Biochemist: The target is a DUF1919 domain-containing protein from Lactobacillales, possibly just one domain of it, and the binder is a 77-residue minibinder.

Target sequence: MEILNKIKNSMIYSTASLRRSKLSNPNITIISNNCWGGMVSKSFGLRYNSPTAGLFIMSDDYIIFLNDLENYLKEKLVFIDPKDSKHSEYFRKKNIEVNYPVGLLKDIEIFFVHYASEEEAKKKWERRTKRVDLNNLLVKISEQNDFTSKTLEDFSALKYDKKIAFVGSDYKGKEVHRVVKFKKNEDKDLDINAEPRITKAMIDLINR

Starting binder: MLTLREMVAGIKKLSPEEQEELIEFVAEEAEEVGYVTDLEGSKEQLREVFERLDKGEITEEEAAEKIRKLAGFDPSQ

Where is the site?

Structural biologist: Mainly along the target's N-terminal helical stretch, where hydrophobic Leu4, Ile7, Met11, Ile12 and Leu18 lie among basic Lys8, Arg19 and Lys22. The target's Ile198 and Lys200 are nearby. All structures and binding effects here are computational predictions, with no experimental measurement behind them.

Biochemist: With the starting binder as the baseline, should I prioritize methionine 1 to glycine?

Structural biologist: There is no particular reason to; predicted binding is about the same. At the binder's tip, Met1 rests against the target's Ser10 and Tyr13, whereas glycine only grazes Ser10. That terminal packing seems to count for little. The baseline keeps methionine.

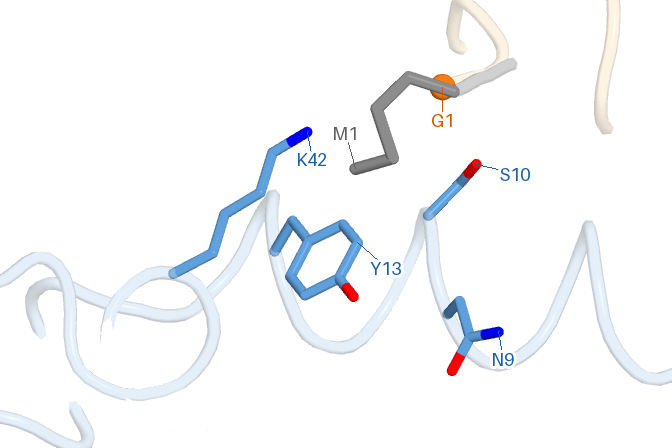
Methionine 1 to glycine near target Ser10 and Tyr13, with the old side chain gray, the new one orange and target residues blue. The close-ups each come from a single predicted structure, whose polar contacts are dashed; the discussion ignores those that don't recur across predictions.

Biochemist: How would you describe the impact of glutamate 21 to isoleucine?

Structural biologist: Negligible, by prediction. Glu21, in the binder's second helix, touches the target's Leu4 and forms a salt bridge with its Lys8. Isoleucine keeps only Leu4, while a salt bridge appears between binder Glu32 and target Lys22. The original bridge looks dispensable, or perhaps the new one offsets it. The baseline stands.

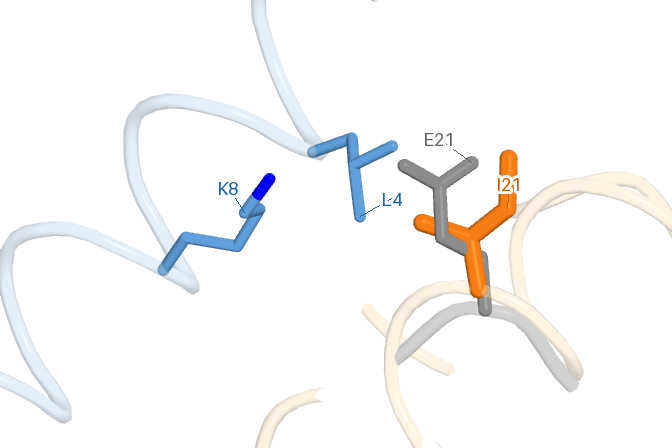
Glutamate 21 to isoleucine, with target Leu4 and Lys8.

Biochemist: Which way does affinity move with phenylalanine 25 to glutamate?

Structural biologist: Downward in the prediction, so phenylalanine stays. Its ring, a turn further along that helix, lies against the target's Lys8 and Ile12. The mutant cannot be placed reliably on the target. Glutamate might seem a partner for lysine, but this spot probably needs a nonpolar surface for Ile12 and the lysine's hydrocarbon stem.

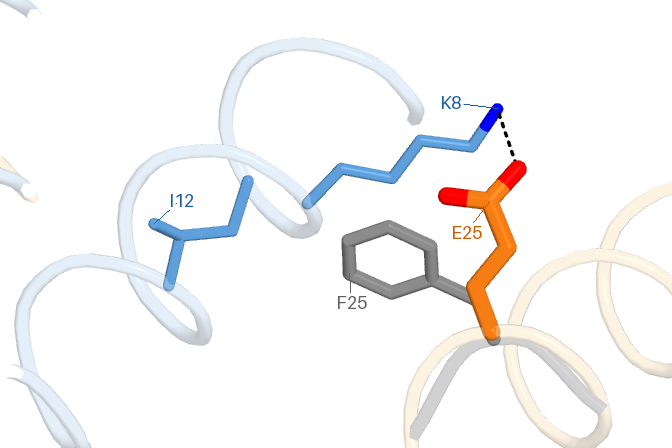
Phenylalanine 25 to glutamate, with target Lys8 and Ile12.

Biochemist: Does valine 33 to isoleucine tend to improve or spoil binding?

Structural biologist: It seems to do neither in the model. Val33, near the end of the second helix, meets the target's Leu18 and Arg19, and isoleucine also reaches its Thr15. Extra hydrophobic bulk apparently earns little in these partly polar surroundings, and the baseline is unchanged.

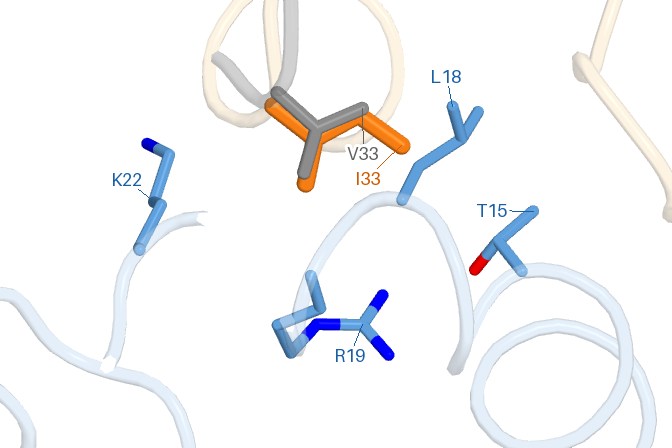
Valine 33 to isoleucine, with target Thr15, Leu18 and Arg19.

Biochemist: Would ordering glutamate 32 to histidine give me a better binder?

Structural biologist: Yes, a better one is predicted, and it becomes the baseline. Binder Glu32 hydrogen-bonds to the target's Lys22 through its backbone. Histidine instead leans against the target's Lys200, while binder Leu14 loses touch with target Ile7. The ring may offer a useful packing surface at this edge of the site.

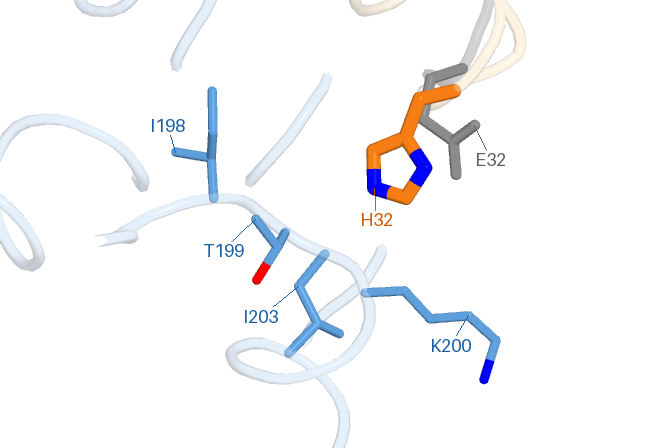
Glutamate 32 to histidine, with target Ile198 and Lys200.

Biochemist: Should I prioritize leucine 22 to asparagine?

Structural biologist: No, predicted binding falls sharply, and the mutation is dropped. From the second helix, Leu22 nestles among the target's Leu4, Ile7 and Met11. With asparagine, no dependable binding arrangement emerges. Burying an amide against these greasy side chains would probably cost it its bonds to water and offer nothing in return.

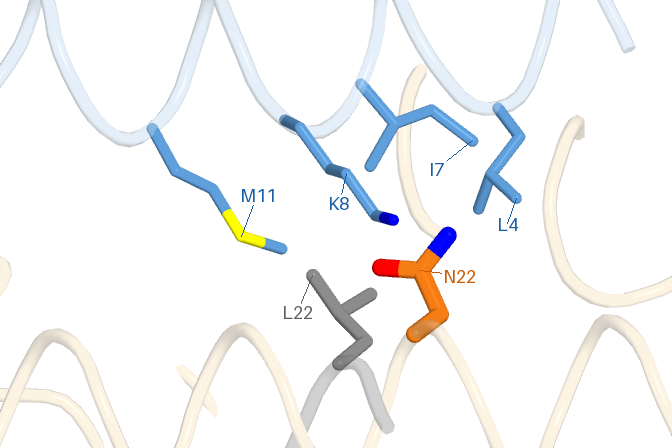
Leucine 22 to asparagine, with target Leu4, Ile7 and Met11.

Biochemist: What is the impact of leucine 22 to valine?

Structural biologist: Most likely negative, the prediction says, so leucine remains. Valine still meets the target's Ile7 and Met11 but misses Leu4. Binder Leu14 regains target Ile7, but binder Met7 loses it, and binder Glu18 lets go of target Met1 and Leu4. Being hydrophobic seems insufficient; leucine's reach probably matters too.

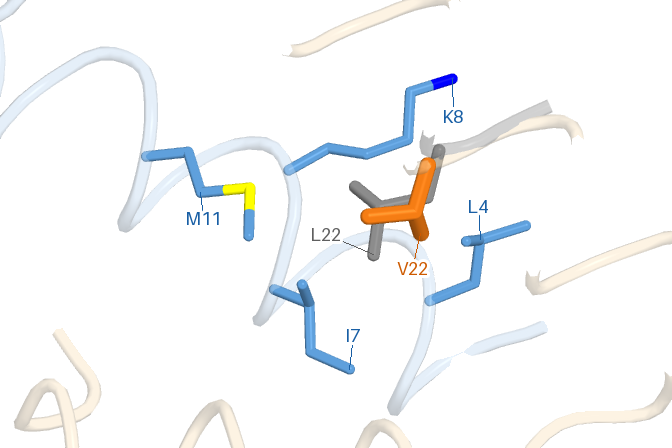
Leucine 22 to valine, with target Leu4, Ile7 and Met11.

Biochemist: Where does affinity go with valine 33 to asparagine plus phenylalanine 73 to isoleucine?

Structural biologist: Upward, as computed, and both enter the baseline. Asn33 keeps the target's Leu18 and trades packing against Arg19 for a hydrogen bond to Lys22, which binder His32 now also bonds through its backbone. In the binder's C-terminal loop, Phe73 covers target Met11, Ser14 and Thr15, while isoleucine touches only Ser14. Binder Leu22 loses target Met11, and binder Asp74 loses its backbone bond to target Ser14. An amide plausibly suits this polar end of the site, but neither mutation can be credited alone.

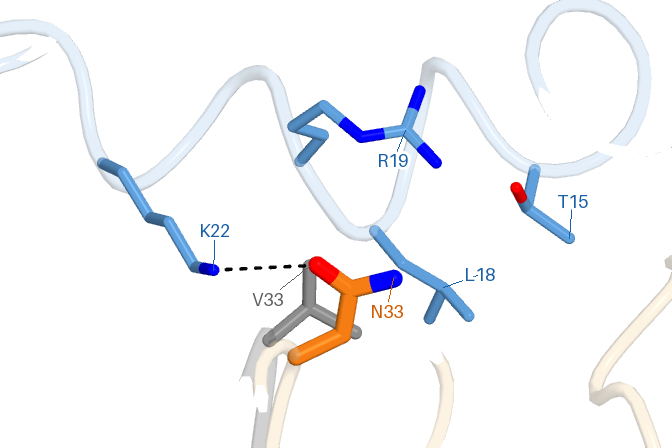
Valine 33 to asparagine, with target Thr15, Leu18, Arg19 and Lys22.

Biochemist: Does leucine 22 to phenylalanine with phenylalanine 25 to tyrosine improve or spoil binding?

Structural biologist: It is predicted to spoil it badly, so neither is kept. In the baseline, Leu22 contacts the target's Leu4 and Ile7, and Phe25 its Lys8 and Ile12. The mutant's position on the target is uncertain. A ring at 22 could crowd the interface, or tyrosine's hydroxyl could be poorly accommodated; this pair cannot tell us which.

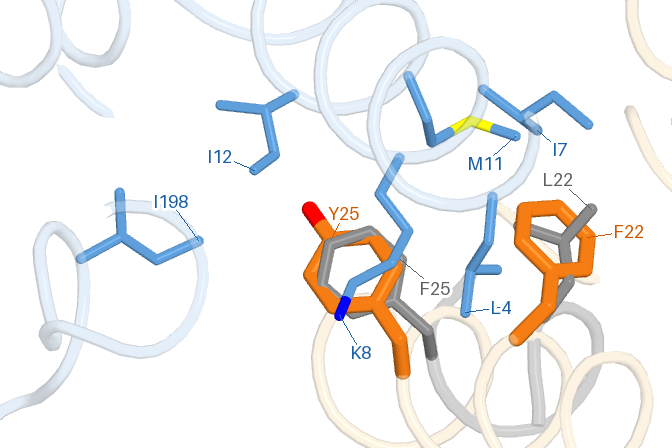
Leucine 22 to phenylalanine and phenylalanine 25 to tyrosine, with target Leu4, Ile7, Lys8 and Ile12.

Biochemist: Would ordering histidine 32 back to glutamate get me a better binder?

Structural biologist: No, the model expects a worse one, and histidine stays. Both residues make the same backbone hydrogen bond to the target's Lys22, so the contacts don't explain the difference. Still, histidine is favored over glutamate in both backgrounds, despite the target lysines nearby.

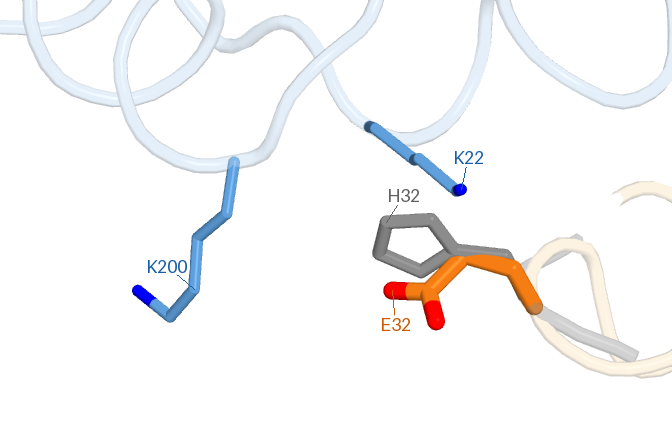
Histidine 32 to glutamate, with target Lys22 and Lys200.

Biochemist: Should I prioritize leucine 22 to isoleucine together with alanine 71 to glutamate?

Structural biologist: No, predicted binding drops steeply, and the baseline holds. Leu22 sits against the target's Leu4 and Ile7, while Ala71, in the binder's fourth helix, just brushes its Thr15 and Leu18. The mutant yields no trustworthy complex. Isoleucine branches near the backbone, as valine does, and may fit poorly; glutamate may put a charge beside target Leu18. Either could be responsible.

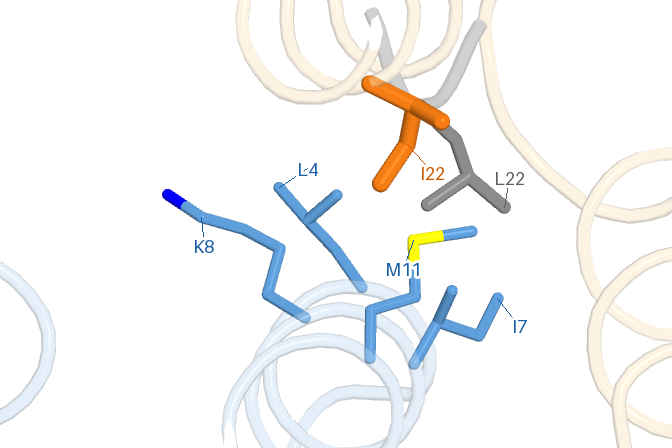
Leucine 22 to isoleucine, with target Leu4, Ile7 and Met11.

Biochemist: How would you describe the impact of isoleucine 11 to leucine combined with histidine 32 to glutamate?

Structural biologist: Strongly negative in the prediction; neither carries forward. Residue 11, in the binder's first helix, only skims target Ile7 either way, and residue 32 keeps its backbone bond to target Lys22. However, binder Met1 loses target Ser10 and Tyr13, and binder Met7 loses Ser10, although binder Leu2 gains packing there. Glu32 alone does less predicted damage, so Leu11 may add to it by shifting the first helix.

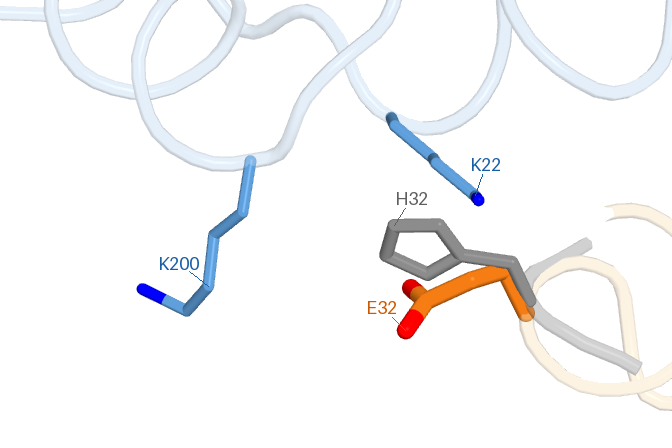
Histidine 32 to glutamate, with target Lys22 and Lys200.

Biochemist: Which direction does affinity take with glutamate 29 to leucine?

Structural biologist: Upward, by prediction, making this the baseline. Glu29, on the second helix, forms a salt bridge with the target's Arg19 and touches its Ile198. Leucine instead settles against the target's Met11 and Ile12. Binder His32 now touches target Ile198 and hydrogen-bonds to its backbone, while binder Asn33 swaps its bond to target Lys22 for one to Thr15. Covering more of the hydrophobic stripe, with these adjustments, seems worth more than the salt bridge.

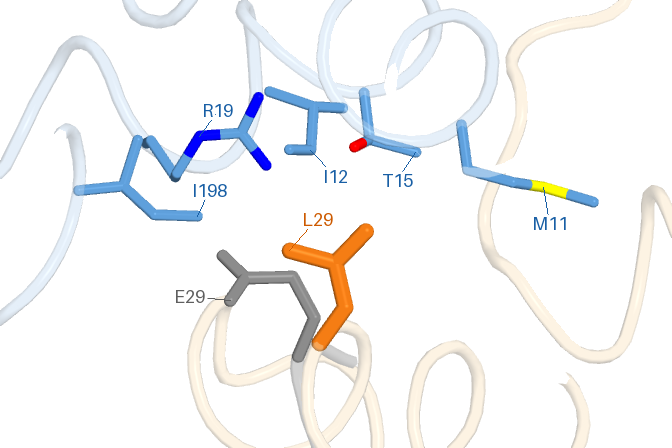
Glutamate 29 to leucine, with target Met11, Ile12, Arg19 and Ile198.

Biochemist: Does leucine 14 to valine with leucine 22 to asparagine help or harm binding?

Structural biologist: It is expected to harm it severely, and both are discarded. Leu14, in the loop after the binder's first helix, contacts the target's Ile3 and Leu4, while Leu22 contacts its Leu4 and Ile7. The mutant has no well-defined placement. Asn22 alone has a similar predicted effect on an earlier baseline, so it could account for the loss, leaving valine's role unknown.

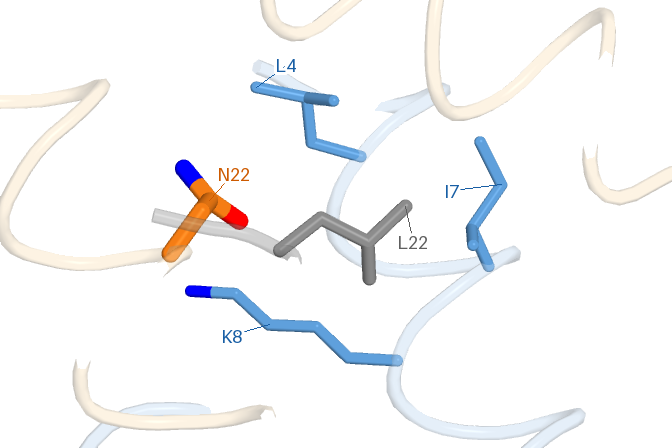
Leucine 22 to asparagine, with target Leu4, Ile7 and Lys8.

Biochemist: Would ordering alanine 71 to isoleucine give me a better binder?

Structural biologist: No, a worse one is predicted, so alanine stays. Ala71 lies just within reach of the target's Met11, Thr15 and Leu18. Isoleucine presses against Met11 and Thr15, and binder Phe25 gains Met11 too. But binder Lys13 and Leu14 lose target Ile3, and binder Met1 loses target Ser14. The added bulk may tilt the binder, sacrificing distant contacts for local ones.

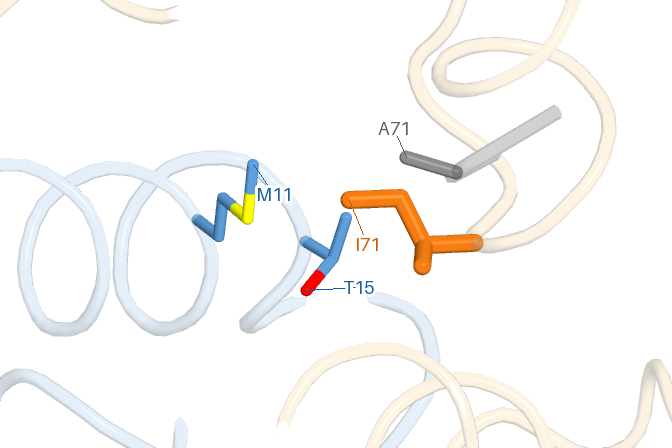
Alanine 71 to isoleucine, with target Met11 and Thr15.

Biochemist: Which design comes out best overall?

Structural biologist: The one carrying Leu29, His32, Asn33 and Ile73. It is predicted to bind far better than the starting binder, with a confidently modelled interface.

Final binder: MLTLREMVAGIKKLSPEEQEELIEFVAELAEHNGYVTDLEGSKEQLREVFERLDKGEITEEEAAEKIRKLAGIDPSQ

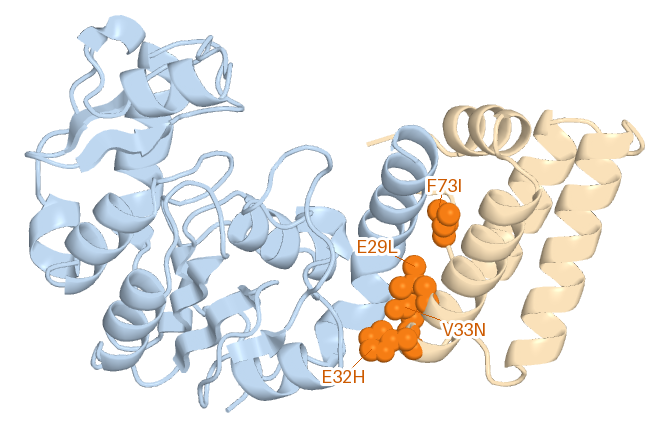
The whole final complex, with the target pale blue, the binder pale orange and side chains that differ from the start as orange spheres.

Biochemist: So what does this target want from a binder?

Structural biologist: The predictions favor a helix that lays nonpolar side chains along the target's hydrophobic stripe: binder Leu22 against Leu4 and Ile7, Phe25 against Lys8 and Ile12, and Leu29 against Met11 and Ile12. Toward the polar end, they favor binder His32, which reaches target Lys22 and Ile198. Binder Asn33, which ends up hydrogen-bonding to target Thr15 and Arg19, and Ile73, against target Ser14, are supported only as a pair. Binder positions 1 and 21 tolerate the replacements tried.

The predictions argue against shortening binder residue 22 or making it polar, and against enlarging the alanine at 71. They also disfavor glutamate at 25, 29 and 32: although the target is rich in basic residues here, a close nonpolar fit appears to matter more than matching its charges.